An arginine in a loop of the target stood beside a broad hydrophobic patch, offering charge and hydrogen bonds where most of the site offered nonpolar surface. It belonged to a NERD domain-containing protein from Massilia sp. YMA4, and the binder was a helical miniprotein of 91 residues.

Target, possibly one domain of the protein: MNDWFSRHLLPYVAICQAPGSFAPLFRGAVKRPDFLMLVEGVGLLAIDAKNKKCSHGFTLELETELKKAVAFERLFRLPLWYAFSDCDAGMDGWYRISALKAVEVGMTRTATDSKLAFLAIELKHFEHIRIPADLAKLYTHRAGRYERLRDLGG

Starting binder: GREARRRFADRHPDIGYDELEEIADLARGMDPDELAAFRAEVPDFFAAIFALRNGISGEWPEVMAAARRNPELARLVRERAEDLVELLASQ

Predicted complex (target, then binder):
Amino acid sequence: MNDWFSRHLLPYVAICQAPGSFAPLFRGAVKRPDFLMLVEGVGLLAIDAKNKKCSHGFTLELETELKKAVAFERLFRLPLWYAFSDCDAGMDGWYRISALKAVEVGMTRTATDSKLAFLAIELKHFEHIRIPADLAKLYTHRAGRYERLRDLGG
Amino acid sequence: GREARRRFADRHPDIGYDELEEIADLARGMDPDELAAFRAEVPDFFAAIFALRNGISGEWPEVMAAARRNPELARLVRERAEDLVELLASQ
Repeated sequence: MNDWFSRHLLPYVAICQAPGSFAPLFRGAVKRPDFLMLVEGVGLLAIDAKNKKCSHGFTLELETELKKAVAFERLFRLPLWYAFSDCDAGMDGWYRISALKAVEVGMTRTATDSKLAFLAIELKHFEHIRIPADLAKLYTHRAGRYERLRDLGG
Repeated sequence: GREARRRFADRHPDIGYDELEEIADLARGMDPDELAAFRAEVPDFFAAIFALRNGISGEWPEVMAAARRNPELARLVRERAEDLVELLASQ
């Protein structure tokens, strides 16, 4: 993921992942994201990168992922996006879903071996990010108007 | 308690009171070692947030070094992140 950000000259901070640099609270109660990123037209947000096999979408565990992501958003007042790479398809392009959208559209399932609850999320609910312009898809058609409105106000 | 949370909210109006109560519940569940590690990490995380907002980006060691050289970012970290950590520790 950070190679993709660097190749496209995107403003980001790669969060330190060394075990001694972050508290058990970040491991136990609050999600530690992999990146902070500043997306033009969207703002400052956090990214948690996942490299998984895509079979018809992706999965997220409720207790170990999504609850901690919500805790992160409340503590730091930043949106968190999950960034999925298909481990079978290589490193180009990735699928984005916000933690809020994942909770909204995911189907709750129980793992047969661990008995842990997880969300199964169909691929259609993700945004496919191939180029930097795709990061602001919610704002792509309106980014120019938003900038012009800001200019008129200033 | 509740009084401390209200004083914090007055100094940091961008954090909702209900969210402070939820976060305080998390802090009450921490042992002393977890809380101490959390105290060490939160200021650096806010330093990264403030650095990115001020056009400083990249890998963690480079961002932390640049943030430490910037007295204004160090002040912002102290005013926000250390207040939050002290509030959580007082719950």

Binder helix 2 lay against that arginine, target R77, while helix 3 crossed the patch and the following loop hydrogen-bonded to a target strand. All structures and outcomes were computed rather than measured, each mutant's effect being inferred from its predicted interface.

## Mutant 1: helices 2, 3 and 5

The edits were E19→L, E21→G, A37→D and L84→F. Binder E19 had touched target R74 and salt-bridged R77. A37 and L84 had grazed target P24 and L75 respectively, and E21 had no steady contact.

With these in the binder, predicted affinity held, and the start remained the running best. L19 packed against target R74, L75 and R77, and D37 against P24. Added packing may have offset the lost salt bridge.

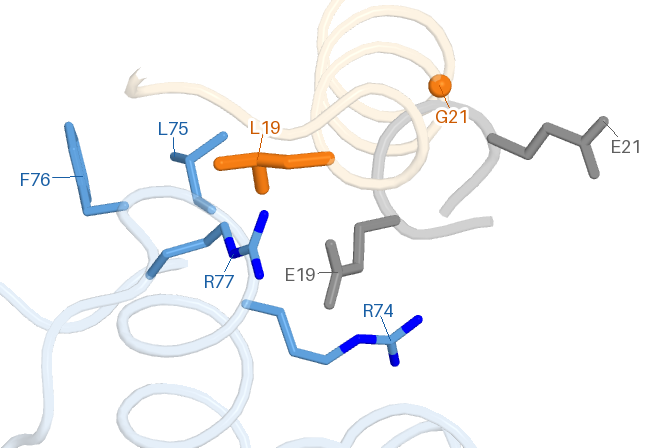
E19→L and E21→G near target R74, L75 and R77, with old side chains gray, new ones orange and target residues blue. Each close-up shows one of several predicted models, with close polar atoms joined by dashes; the text goes by what most predictions agree on, which may be fewer bonds.

## Mutant 2: along helix 3

Next came E41→D, F46→L, I49→A and S57→T. Binder E41 had hydrogen-bonded to the backbone of target F22 and A23. F46 had touched target F76, I49 target L44 and L78, and S57 target P11 and Y12.

For this set, predicted binding was lower. D41 lost the hydrogen bonds, L46 lost target F76, A49 hardly reached the target, and T57 kept only P11. Shorter side chains probably left the patch underfilled.

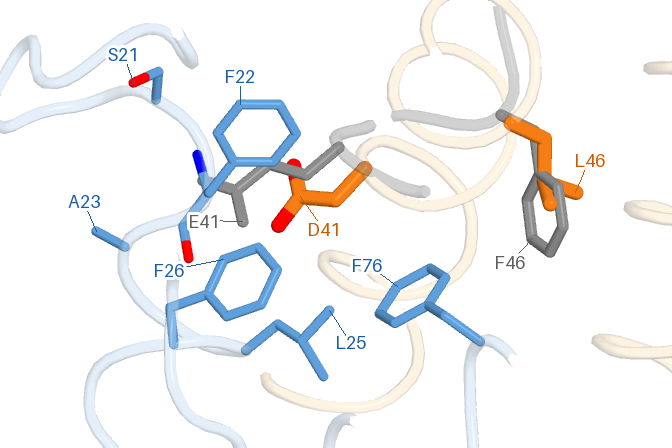
E41→D and F46→L near target F22, A23 and F76.

## Mutant 3: two aliphatic swaps

A47→L in helix 3 and L88→V in helix 5 replaced residues with no steady target contact.

Following these edits, the target was predicted to be bound better, and this mutant became the running best. V88 only brushed target L75, and L47 stayed clear. Binder E34 gained a hydrogen bond to the backbone of target A29, and A37 reached target L25, so the benefit may have been indirect.

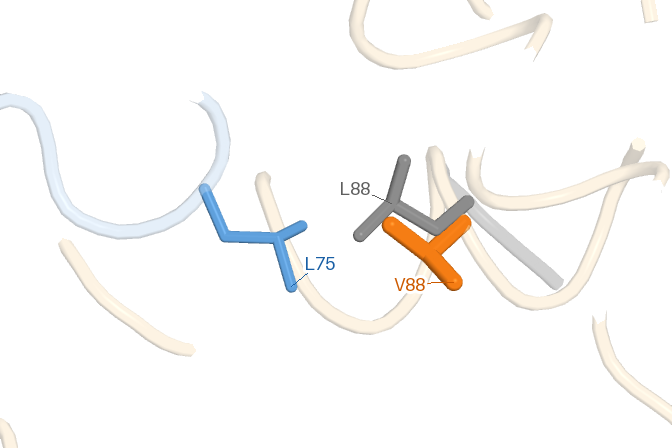
L88→V near target L75, with the old binder laid onto the new pose.

## Mutant 4: helix 3 and the next loop

The edits were E34→D, E41→K, A48→R and G58→A. Binder E34 had met target G28 and A29, E41 had touched target F22, and A48 had grazed target V13 and L36. G58 had paired backbones with target Y12 and A14.

These edits on the binder sent predicted binding far down, and no reliable complex emerged. Arginine may have crowded the hydrophobic space at 48, or alanine strained the loop.

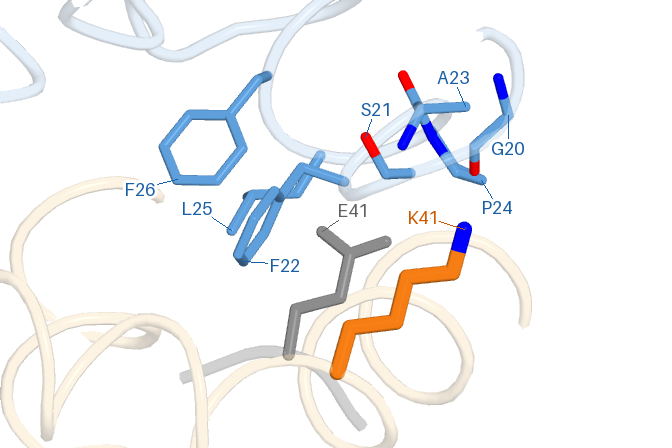
E41→K near target F22 and A23, with the mutant laid onto the earlier pose.

## Mutant 5: an early loop and helix 3

This mutant combined I15→D, A37→D, F46→M and L52→V. Binder I15 had touched target R77, A37 target P24 and L25, and F46 target F76. L52 had nestled among target P11, Y12, V13, L36, M37, L38 and L44.

With these in place, predicted affinity fell sharply. D15 lost contact, D37 kept only target P24, and M46 merely skimmed F76. V52 retained just target V13 and L44, suggesting that valine was too short for this pocket.

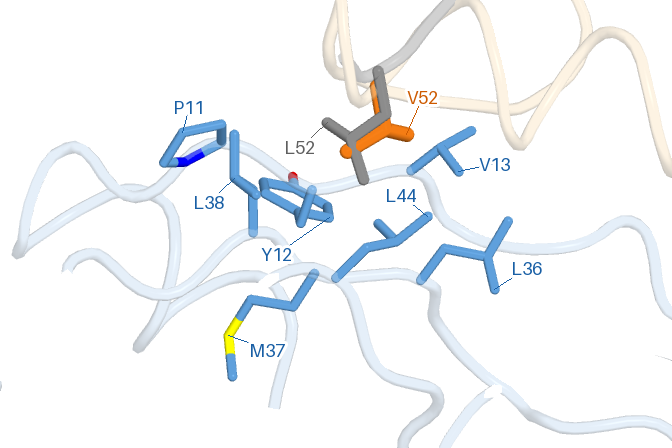
L52→V among target V13, L36, L38 and L44.

## Mutant 6: positions 22 and 48

E22→I removed a glutamate that had touched target R74 and salt-bridged R150. A48→R replaced the alanine beside target V13 and L36.

For this pair, predicted binding was much lower, with no dependable pose. Mutant 4 had also carried A48→R, which cast suspicion on a bulky cation here, although neither mutant isolated it.

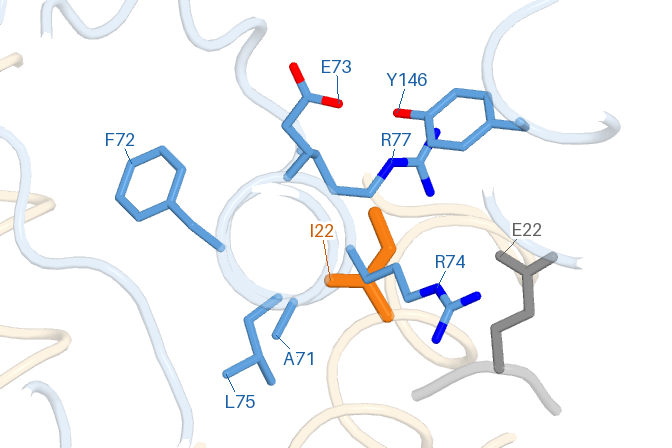
E22→I near target R74 and R77, with the mutant laid onto the earlier pose.

## Mutant 7: helix 2 and a loop

The edits were L26→V, G29→A and E59→P. Binder L26 had rested on target A71 and L75, G29 had no steady contact, and E59 had hydrogen-bonded to target N2.

Following these changes, predicted binding improved, giving a new running best. V26 added target R74, binder I23 reached target L75 and R77, and E22 took over the R77 salt bridge from E19. P59 brushed target A14. Valine may have seated helix 2 closer, while alanine and proline could have stiffened the backbone.

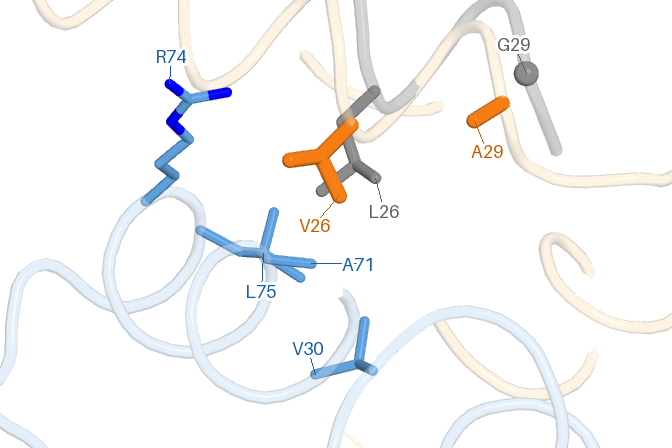
L26→V and G29→A near target A71, R74 and L75.

## Mutant 8: positions 45 and 52

F45→W enlarged a ring that had lain among target I15, P33, F72 and F76. L52→V shortened the leucine in the pocket around target V13 and L38.

This pair took predicted binding far below the running best, leaving no trustworthy pose. Tryptophan may have overfilled one hollow while valine underfilled the other.

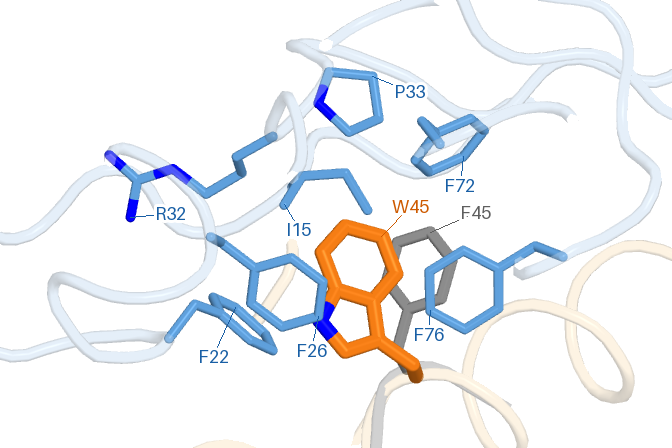
F45→W among target I15, P33, F72 and F76.

## Mutant 9: helices 3 and 5

F46→L came with E72→R, V77→A and R80→Y. Only binder F46 had a steady contact, with target F76.

When these went into the binder, predicted affinity rose, and all were carried forward. L46 kept target F76, Y80 reached target L152, and binder F45 gained target F26. Tyrosine plausibly extended the hydrophobic interface, though credit could not be assigned. F46→L, also present in mutant 2, was evidently acceptable in this setting.

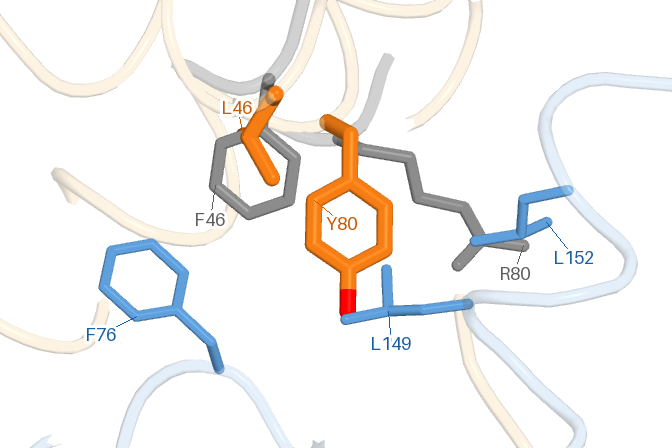
F46→L and R80→Y near target F76 and L152.

## Mutant 10: aliphatic side chains and a proline

The edits were V26→M, P59→L, L76→A and V88→L. Binder V26 had packed against target A71, R74 and L75. P59 and V88 had grazed target A14 and L75 respectively, and binder L76 had no steady contact.

For this set, predicted binding was far lower, and the complex could not be placed reliably. Methionine may have crowded helix 2, or losing proline loosened the loop.

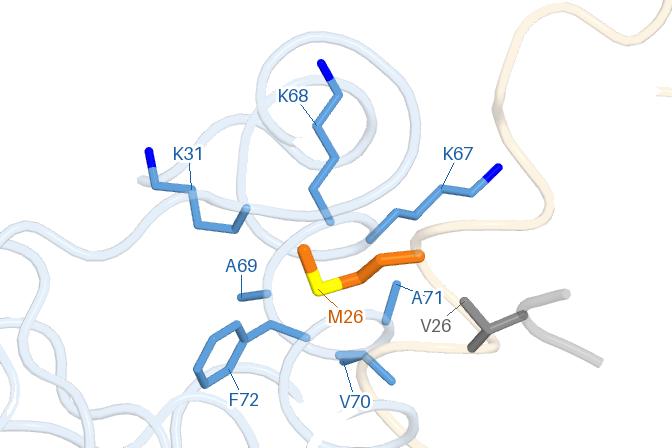
V26→M near target A71 and F72, with the mutant laid onto the earlier pose.

## Mutant 11: glutamates and a glycine

Next were E19→R, E34→D, E41→Y and G58→E. Binder E19 had touched target R77, E34 target G28 and A29, and E41 target F22. G58 had paired with the target strand.

Following these edits, the target was predicted to be bound much worse. R19 put positive charge beside target R77, and D34 and E58 lost their predecessors' hydrogen bonds. Repulsion and lost backbone pairing probably outweighed Y41's packing on target S21, F22 and P24.

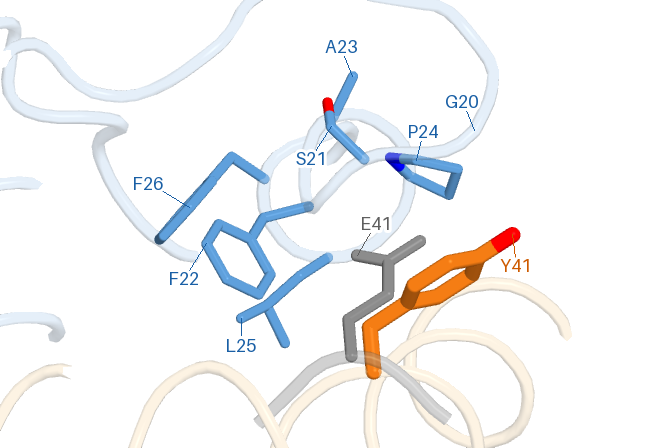
E41→Y near target S21, F22 and P24.

## Mutant 12: two rings and two polar residues

This mutant carried F38→Y, F50→H, N54→L and S57→I. Binder F38 had touched target L25 and L75, F50 target G153, and S57 target P11 and Y12. N54 had no steady contact.

These edits drove predicted binding well down. Y38 added target F76 and a hydrogen bond to the L75 backbone, I57 kept the serine's partners, and H50 lost contact. Those contacts did not explain so large a drop, though burying a hydroxyl can be costly.

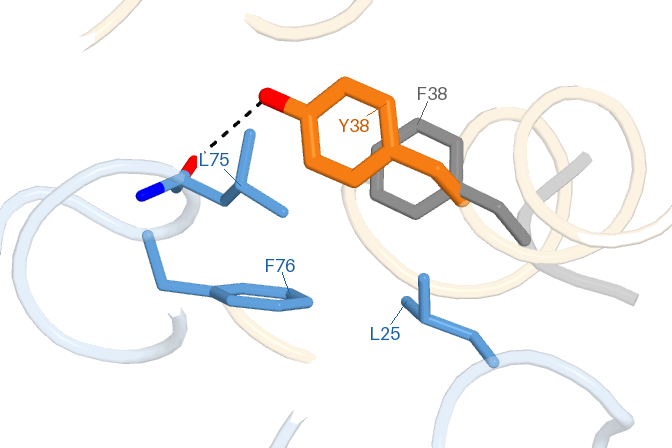
F38→Y near target L25, L75 and F76.

## Mutant 13: neighbours in helix 3

L52→Q made the pocket leucine polar, and R53→F replaced an arginine that had leaned on target L44.

With both in the binder, predicted affinity fell. Q52 hydrogen-bonded to the backbone of target P11 but lost L36 and M37. F53 spread onto target L38, Y146, E147 and R150, apparently too little to repay putting an amide in a hydrophobic pocket.

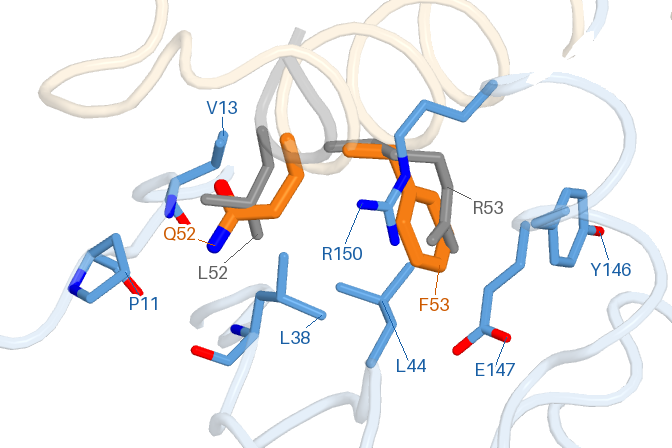
L52→Q and R53→F near target P11, L38, L44 and Y146.

## Mutant 14: helices 2, 3 and 5 again

The edits were E22→Q, E34→I, F50→L and L76→V. Binder E22 had touched target R74 and salt-bridged R77, E34 had hydrogen-bonded to target A29, and F50 had touched target G153. Binder L76 had no steady contact.

For these, predicted binding was steady, and the running best stayed. Q22 kept target R74, while I34 and L50 made only glancing contacts. Binder D14 now salt-bridged target R77, perhaps standing in for E22.

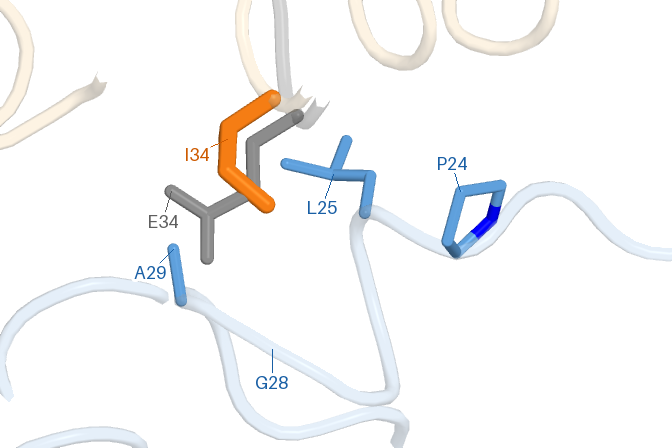
E34→I near target L25, G28 and A29.

## Mutant 15: helices 3 and 4

E41→I, A48→N, F50→R and W60→R came together. Binder E41 had touched target F22, A48 had grazed V13 and L36, and F50 had met G153. W60 had covered target V13, I15, C16 and F22 and hydrogen-bonded to A14.

Following these edits, predicted binding was far worse. I41 moved to target F26, N48 still only grazed, R50 lost contact, and R60 just skimmed A14. Binder F45 also lost partners. Uncovering the surface beneath the tryptophan was a likely cost.

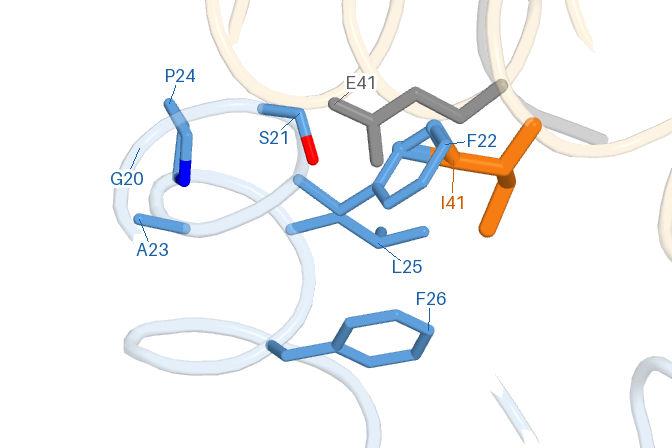
E41→I near target F22 and F26.

## Mutant 16: two glutamates and a leucine

The edits were E19→M, E22→N and L52→I. Binder E19 had touched target R77, E22 had salt-bridged it, and L52 had filled its pocket.

This trio sent predicted binding steeply down. I52 kept all the leucine's partners, M19 touched target R77 and N22 touched R74, but binder E41 and F45 both lost target F22. Removing both acids, or changing the branching at 52, may have unsettled the fit.

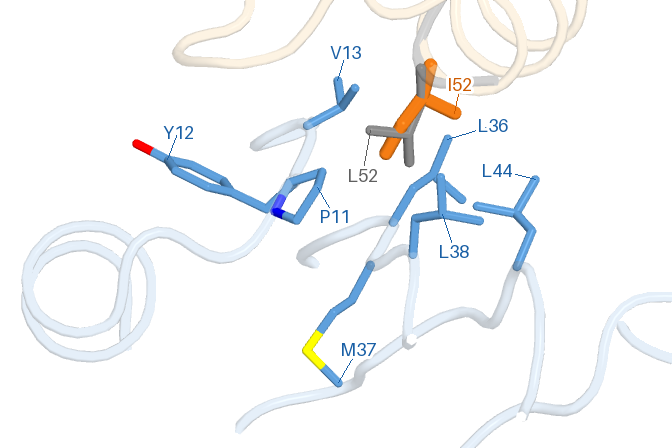
L52→I among target V13, L36, L38 and L44.

## Mutant 17: positions 33, 38 and 84

D33→E joined F38→M and L84→E. Binder D33 had no steady contact, F38 had lain on target L25 and L75, and L84 had grazed L75.

With these in the binder, predicted affinity dropped greatly. M38 kept only target L25, E84 made no steady contact, and the pose shifted, separating binder E19 and E22 from the target arginines. Losing hydrophobic cover on target L75 may have let the binder slide.

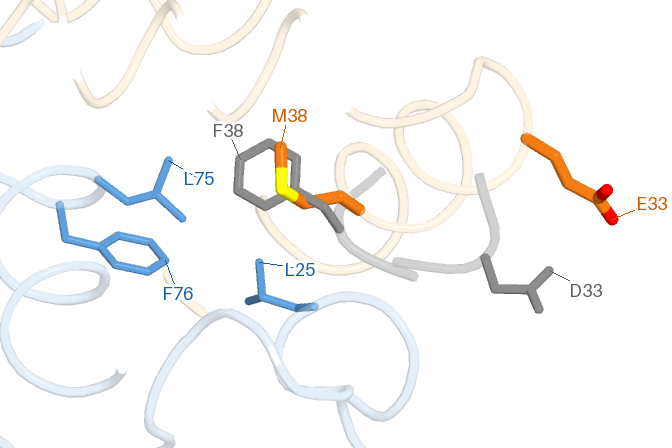
F38→M and D33→E near target L25, L75 and F76.

## Mutant 18: helices 2 and 3

The edits were E22→T, F45→L and R53→H. Binder E22 had met target R74 and R77, F45 had lain among target I15, F22, F26, P33, F72 and F76, and R53 had touched target L44.

For this set, predicted binding was lower. H53 kept target L44, and binder D14 and E19 replaced the lost R77 salt bridge. L45 lost target F22, P33 and F72, suggesting that leucine underfilled this aromatic hollow.

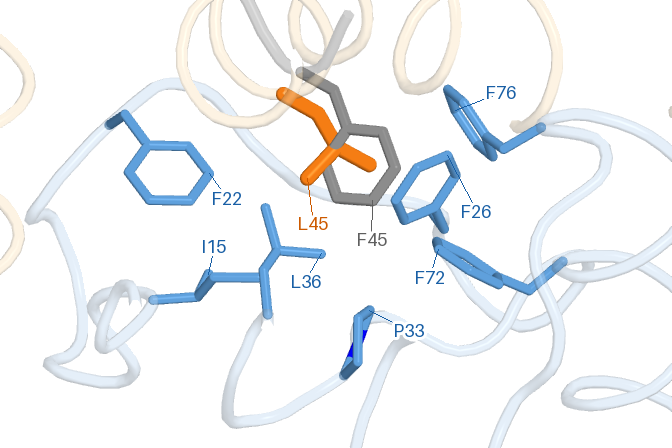
F45→L among target I15, F22, F26, F72 and F76.

## What the target wanted

The overall best was mutant 9, predicted to bind far better than the start, with a confidently modelled interface. It carried A47→L, L88→V, L26→V, G29→A, E59→P, F46→L, E72→R, V77→A and R80→Y.

Final binder: GREARRRFADRHPDIGYDELEEIADVARAMDPDELAAFRAEVPDFLLAIFALRNGISGPWPEVMAAARRNPRLARLAREYAEDLVELVASQ

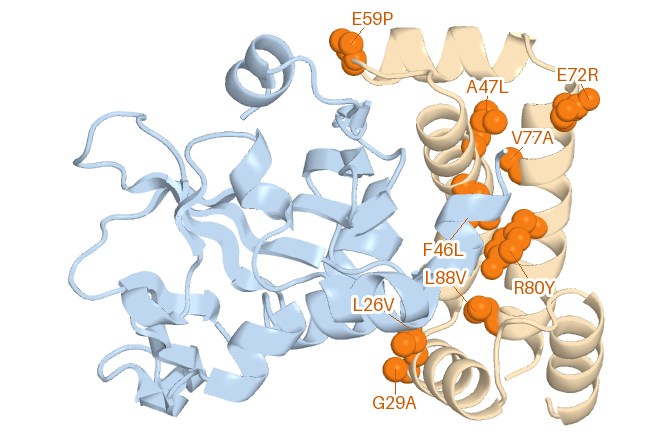
The final complex, with the target pale blue, the binder pale orange and side chains differing from the start as orange spheres.

Edits always came in groups, so single-position preferences remained inferences. The predictions favored a hydrophobic core on binder helix 3: F38 against target L25 and L75, F45 in the aromatic hollow, I49 against target L44 and L78, and L52 in the pocket on the target's strands. Beyond it, they favored G58 for backbone pairing and W60 over target V13, I15, C16 and F22.

Around that core, they favored a compact V26, an E41 beside target F22, Y80 against target L152, and a binder acid within reach of target R77, though which acid could vary. Binder positions 34 and 50 accepted isoleucine and leucine. The predictions argued against positive charge at binder 19, bulk or charge at 48, resizing the ring at 45, and shorter, polar or β-branched replacements at 52.